Biochemist: The target is a heterokaryon incompatibility domain-containing protein from Sordariomycetes, possibly a single domain of it: MRLVNALTYQIHEFLDHSVEDYAILSHTWDEEECTLRDMSGPDVELQKGYTKIKFCCEQAIADGLNWVWVDTCCIDKTSTAELSEAINSMFRWYSNAKVCYAYLADVIDKDEFASSRWFTRGWTLQELIAPKAIRFYSYDWNLLGSKAELKGVL

The starting design is a 91-residue minibinder: GKKSDSSNDFARALIALLQIILAKHRKLLKKNGFTFTTEDVEDLLESVVTGEDPDSAEKFNKKILAVYFKRLRKKNGSSGFTPKDLFDFMR

Modelled complex:
Amino acid sequence: MRLVNALTYQIHEFLDHSVEDYAILSHTWDEEECTLRDMSGPDVELQKGYTKIKFCCEQAIADGLNWVWVDTCCIDKTSTAELSEAINSMFRWYSNAKVCYAYLADVIDKDEFASSRWFTRGWTLQELIAPKAIRFYSYDWNLLGSKAELKGVL
Amino acid sequence: GKKSDSSNDFARALIALLQIILAKHRKLLKKNGFTFTTEDVEDLLESVVTGEDPDSAEKFNKKILAVYFKRLRKKNGSSGFTPKDLFDFMR
């Protein structure tokens, strides 16, 4: 399992049983994303999709976590073997995360929350039900709410 | 007492969305030969909210993945797709 160091943005590889505490990003893909190769390349901060990785890393540090998982840069999508492993393991990776950050890049505020495209993806169900803790963030990384608030209503 | 708290409004919106998503997938599972009752949906919702019994949530998710795999295979033919095709199809 690859994780991003939230301070250095360097990617490290771990065996699943040796993985330290980590945050996991849930997001909708745009036409260009920051890939595994982009993370080690020059001018990474100019890549489209870098901003959400920066938000995620900064939030993880604020939460006392040194590691983040992001599918676009932690999975080598050119590898059939890694994609197969990811499909079989992602439920567990989301379930074992200390917190999931759901980044709703198309949401300005709570009034638009329910209309986000984030809810329309095939992976949304897994990313919603697997994490023990999930927080939802607006396009500019303002906290919209959390799954923990469901306990106050149920 | 009564309060018009944006935290409660958020929680109600999220529950409604989760119930809609689960009902859609319950219907999908039934059309594809899987048993998934209203009691199973209620148990899953409780498991998701409490974080207890993750095995139930994982079993449900595996059934959903199996249905998506079957639909992709039907669309592309039995020999014509890869793990990348499934991953991208669900994104």

How does it sit?

Structural biologist: Its first helix lies against target Phe113, Phe136 and Leu150, its second meets Ile129 and Lys147, its third covers Phe91 and Leu125, and its fourth reaches Trp29 and Trp123. All structures and binding effects here are a model's predictions, not measurements.

Biochemist: In the model, does p.Ala57Ser/p.Phe60Gln/p.Phe87Asn tighten or loosen the complex?

Structural biologist: It loosens the modelled complex greatly. Binder positions 57 and 60 lose target Phe91 and Leu125, position 87 leaves the pocket around target Trp29 and Trp123, and the pose shifts. Polar side chains probably suit these greasy surfaces poorly.

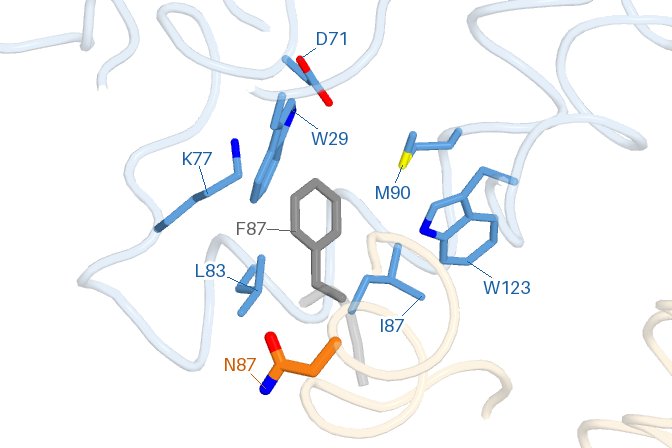
The p.Phe87Asn site by target Trp29 and Trp123, with the old side chain gray, the new orange and target residues blue. Dashes in these pictures mark polar contacts in a single prediction; some don't hold up in repeat predictions, and the text doesn't count them.

Biochemist: How would p.Ile15Leu/p.Asn61Gln/p.Lys84Tyr change engagement?

Structural biologist: Predicted engagement strengthens, making this the working design. Binder Tyr84 adds target Lys77 to its Leu83 contact. However, binder Leu15 loses target Leu150 and Gln61 loses the hydrogen bond to target Gln126, so the contacts don't readily explain the gain.

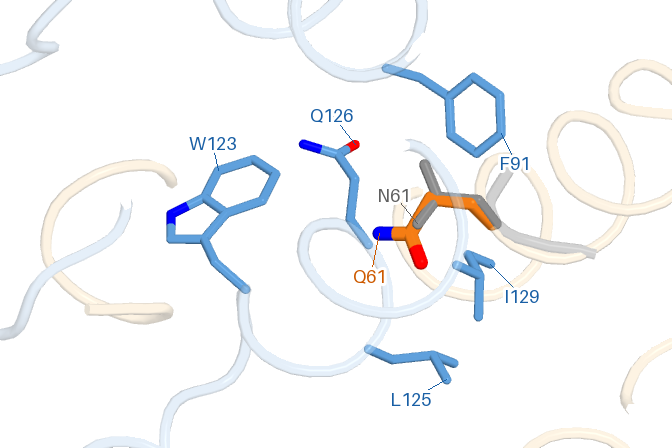
The p.Asn61Gln site by target Phe91 and Gln126.

Biochemist: Would p.Glu58Asp/p.Tyr68His/p.Arg91Tyr bind any differently?

Structural biologist: Yes, more weakly, by prediction. Binder Asp58 keeps target Phe91, His68 loses a faint touch on target Gly122, and the terminal Tyr91 adds target Trp123 and a hydrogen bond to Asp71. The contacts leave the decline unexplained.

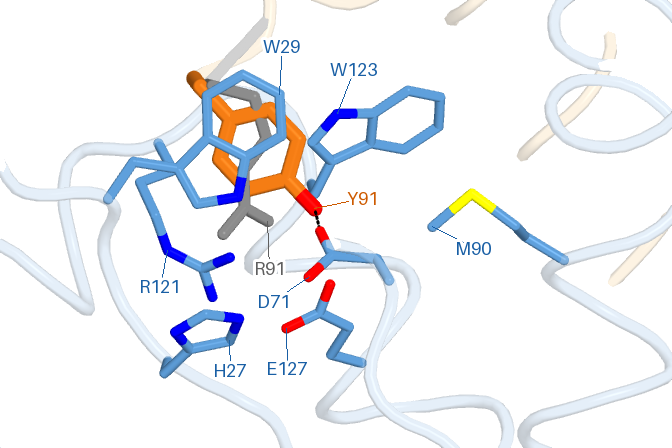
The p.Arg91Tyr site by target Trp29, Asp71 and Trp123.

Biochemist: I need to at least match the working design. Does p.Glu58Met/p.Gln61Trp/p.Arg91Gln?

Structural biologist: It is predicted to surpass it, and becomes the working design. Binder Trp61 keeps target Phe91, adds Trp123 and Leu125, and restores the Gln126 hydrogen bond. An indole suits such a site, offering a broad face and a donor. But binder Gln91 also gains target Trp123, and Met58 brings a nonpolar chain to target Phe91, so credit is uncertain.

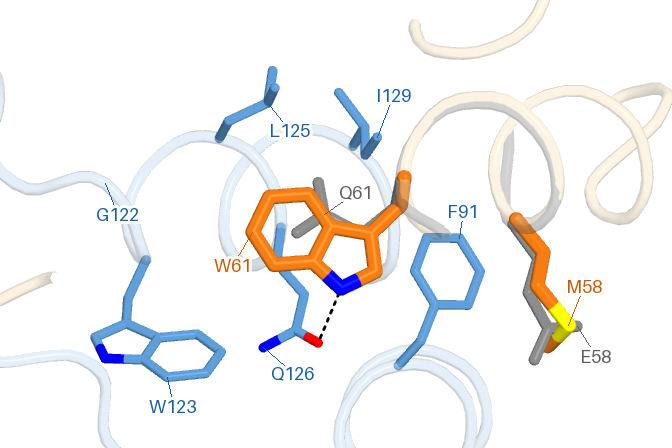
The p.Gln61Trp/p.Glu58Met sites by target Phe91, Leu125 and Gln126.

Biochemist: Would p.Leu17Glu/p.Met58Glu/p.Tyr84Leu bind better or worse?

Structural biologist: Neither; the prediction is about the same, so the working design stays. Binder Glu17 loses target Phe113 but keeps Ala114 and Phe119, while positions 58 and 84 still meet target Phe91 and Leu83. Methionine at 58 therefore seems dispensable.

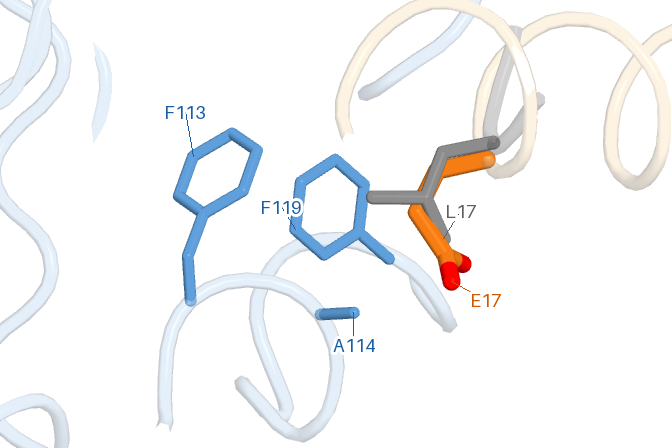
The p.Leu17Glu site by target Phe113, Ala114 and Phe119.

Biochemist: Is p.Ser47Asp/p.Lys74Asp/p.Phe87Tyr worth making?

Structural biologist: Not for binding, where no change is expected. Binder positions 47 and 74 stay off the interface. Tyr87 keeps the ring in the target's pocket, reaches Lys77 and hydrogen-bonds to Asp71, without net benefit.

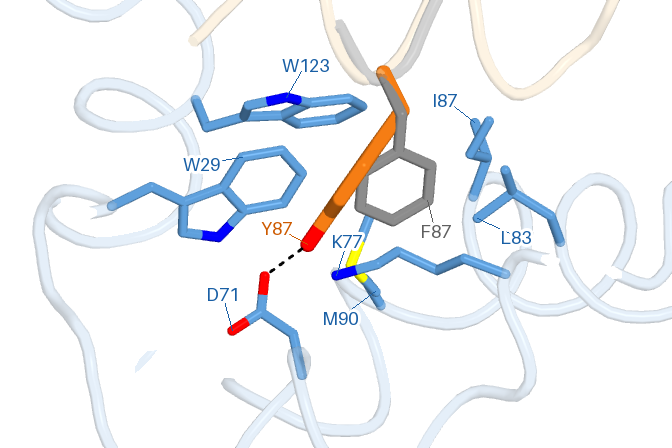
The p.Phe87Tyr site by target Asp71 and Trp123.

Biochemist: Does p.Phe10Trp/p.Ala57Leu/p.Pro83Phe tighten or loosen the complex?

Structural biologist: Neither; the modelled complex is about as tight. Binder Trp10 trades target Ser146 for Lys110 and Glu149, Leu57 adds target Ile129, and Phe83 adds target Ile87. These sites apparently accept extra bulk without rewarding it.

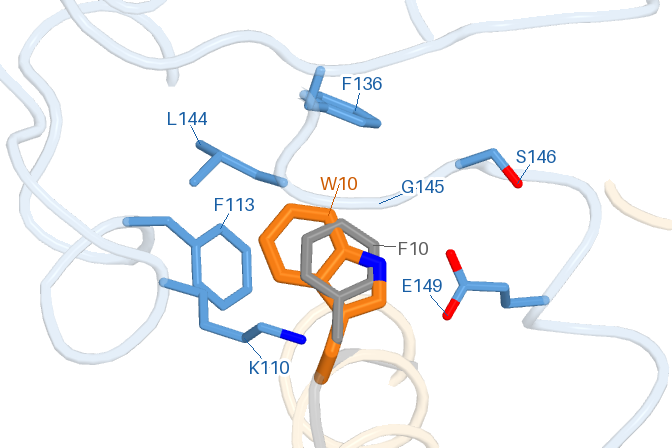
The p.Phe10Trp site by target Phe113 and Phe136.

Biochemist: What would p.Ser6Leu/p.Ala13Gly/p.Pro83Phe do to engagement?

Structural biologist: Predicted engagement weakens drastically, and the binder cannot be placed reliably. Binder Phe83 was tolerated in the previous trial, so suspicion falls on the first helix, where Ser6 grazed target Lys110 and Ala13 met target Phe113. Glycine may destabilize that helix.

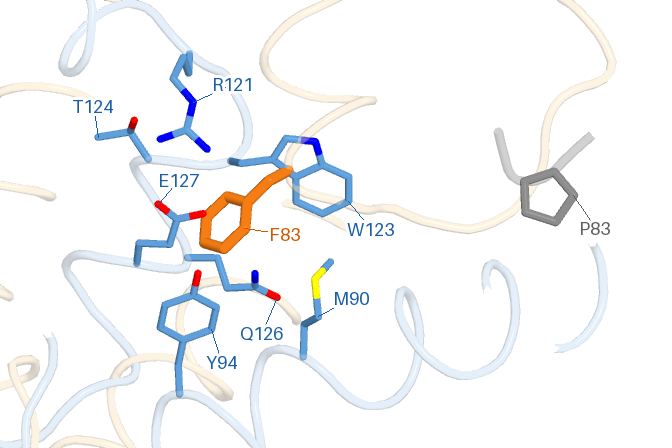
The p.Pro83Phe site near target Trp123 and Gln126, with the variant laid onto the earlier design's pose.

Biochemist: Would p.Arg12Leu/p.Ile21Val/p.Trp61Tyr bind differently from the working design?

Structural biologist: Yes, it is predicted to bind more weakly. Binder Leu12 keeps target Val153 and Val21 adds target Leu128, but Tyr61 loses target Trp123 and the Gln126 hydrogen bond. That hints that the indole matters, though this trial doesn't isolate it.

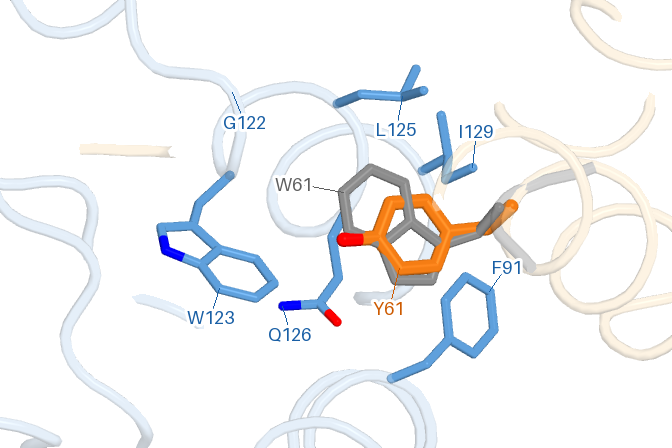
The p.Trp61Tyr site by target Trp123 and Gln126.

Biochemist: Is p.Leu17Gly/p.Leu18Thr/p.Phe87His at least as good as the working design?

Structural biologist: No, it falls short in the prediction. Binder Gly17 loses target Phe113 and Ala114, although Thr18 still meets target Leu128. Of the target's pocket, His87 retains only Trp29. Lost hydrophobic burial is a plausible cause.

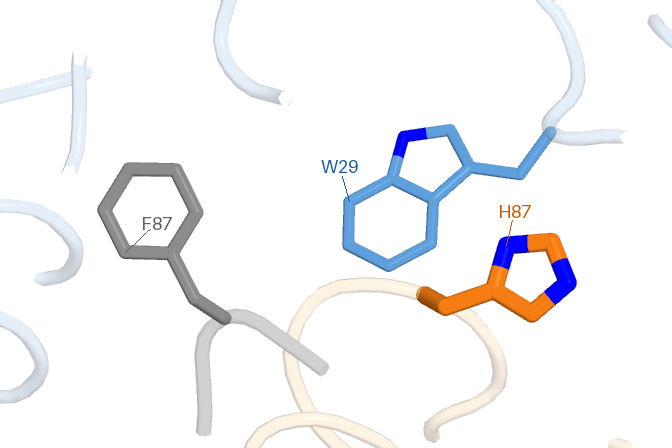
The p.Phe87His site by target Trp29, with the old binder laid onto the new pose.

Biochemist: Better or worse with p.Pro83Asp/p.Phe87Trp/p.Gln91Arg?

Structural biologist: Predicted binding is worse. Binder Asp83 hydrogen-bonds to target Ser84 but gives up Thr80 and Leu83. Trp87 stays in the pocket, though without target Met90 or the backbone hydrogen bond to Trp123, and Arg91 keeps the same partners. A charge beside the pocket may be unwelcome.

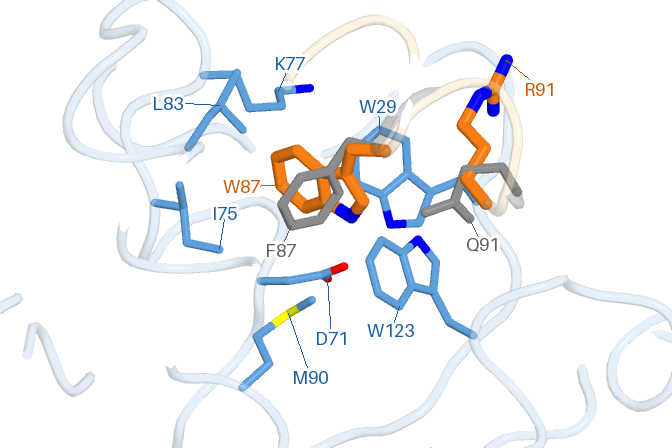
The p.Phe87Trp/p.Gln91Arg sites by target Trp29 and Trp123.

Biochemist: I'm considering p.Leu45Val/p.Pro83Asp/p.Phe87Asp. Worth it?

Structural biologist: Probably not; binding is predicted to fall steeply. Binder position 45 stays clear of the target. Both aspartates meet target Lys77, Asp87 through a salt bridge, but they abandon target Leu83, Ile87 and Trp123. An ion pair seems a poor substitute for a buried ring.

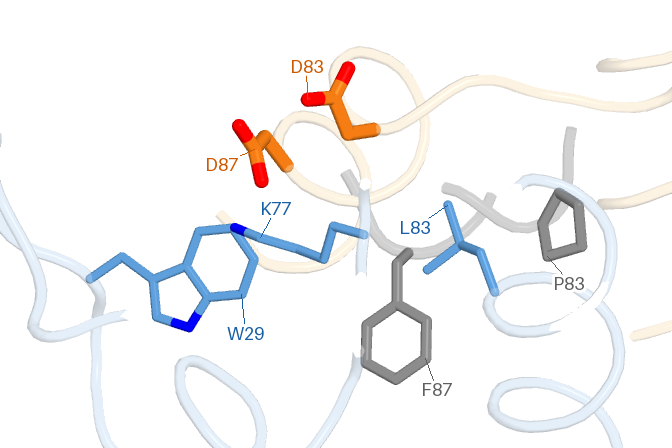
The p.Phe87Asp/p.Pro83Asp sites by target Trp29 and Lys77, with the old binder laid onto the new pose.

Biochemist: Is the complex tighter or looser with p.Leu17Tyr/p.Leu65Trp/p.Leu86Tyr?

Structural biologist: Looser, in the model. Binder Tyr17 swaps target Phe113 and Ala114 for Thr124 and Leu128, and Trp65 adds a hydrogen bond to target Asn88. Tyr86 enters the pocket used by binder Phe87, while Pro83 loses target Thr80 and Ser84. The larger rings may displace the fourth helix.

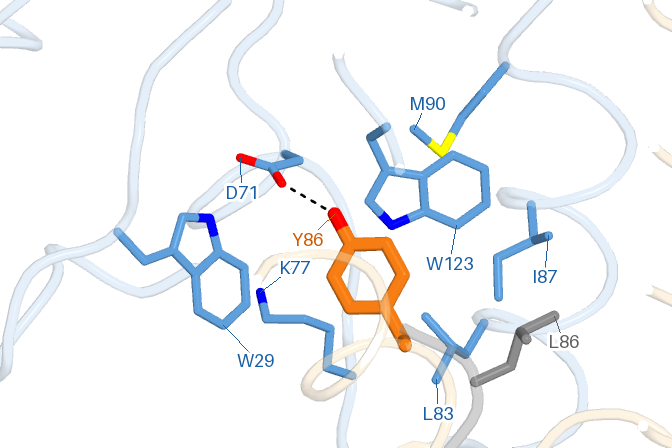
The p.Leu86Tyr site by target Trp29, Asp71 and Trp123.

Biochemist: How would p.Leu18Met/p.Met90Val/p.Gln91Trp affect engagement?

Structural biologist: It weakens predicted engagement sharply. Binder Met18 only brushes target Leu128, and Trp91 leaves target Trp29 and Trp123. Binder Val90 and Phe87 lose their backbone hydrogen bonds to target Gly122 and Trp123, respectively. Branched valine may fit this helix end poorly.

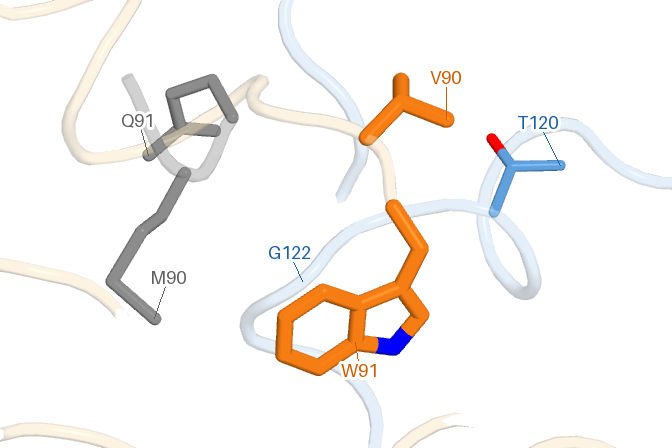
The p.Gln91Trp/p.Met90Val sites by target Thr120 and Gly122, with the old binder laid onto the new pose.

Biochemist: Would p.Ala57Leu/p.Met58Leu/p.Phe87Trp bind any differently?

Structural biologist: Essentially no differently, by prediction. Both binder leucines meet target Phe91, and Trp87 fills the pocket while keeping the backbone hydrogen bond to target Trp123. So tryptophan can fit here, and the earlier decline with it more likely involved the accompanying changes.

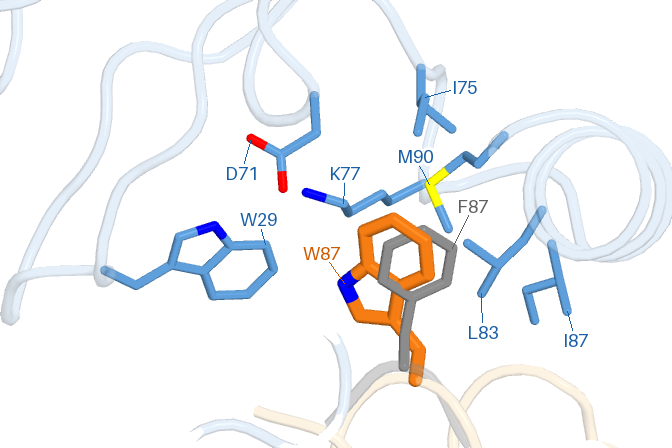
The p.Phe87Trp site by target Trp29, Ile75 and Met90.

Biochemist: Does p.Leu14Ile/p.Leu15Val/p.Tyr84Phe match the working design?

Structural biologist: No, it is predicted to fall far short. The changed residues keep their partners, and binder Ile14 even adds target Phe119, yet binder Ala57, Phe60 and Ile64 lose their hold on target Phe91 and Leu125. Adjacent beta-branched residues might disturb the first helix, but local contacts don't explain so large a drop.

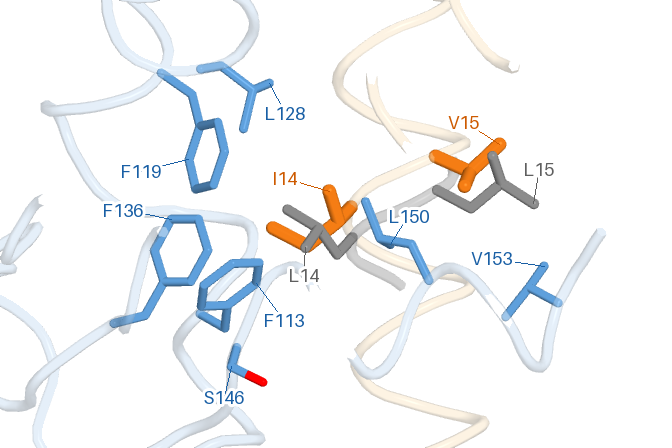
The p.Leu14Ile/p.Leu15Val sites by target Phe113, Phe136 and Leu150.

Biochemist: Which design is best overall?

Structural biologist: The working design from the fourth trial, which carries p.Ile15Leu/p.Glu58Met/p.Asn61Trp/p.Lys84Tyr/p.Arg91Gln relative to the start. It is predicted to bind better than the starting design, with a confidently modelled interface: GKKSDSSNDFARALLALLQIILAKHRKLLKKNGFTFTTEDVEDLLESVVTGEDPDSAMKFWKKILAVYFKRLRKKNGSSGFTPYDLFDFMQ

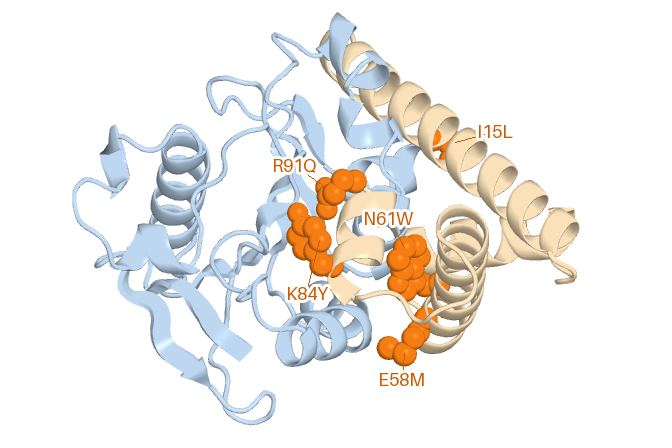
The final complex, with the target pale blue, the binder pale orange and side chains that differ from the start as orange spheres.

Biochemist: What does this target want from a binder?

Structural biologist: The predictions favor a broad hydrophobic face. Binder position 87 appears to need a large aromatic, whether phenylalanine, tyrosine or tryptophan, in the pocket by target Trp29 and Trp123. Tryptophan is favored at binder 61, spanning target Phe91 and Leu125 and hydrogen-bonding to Gln126. The best design also has binder Phe10 and Leu14 against target Phe113 and Phe136, Phe60 against target Leu125, and Met90 making a backbone hydrogen bond to target Gly122. Binder positions 58 and 84 look permissive.

Changes came in groups, so the warnings are inferences. The predictions disfavor small polar or charged residues at binder 87, aspartate at 83, crowding at 86, valine at 90, and glycine or added beta-branching in the first helix. Extra contacts alone do not reliably improve predicted binding.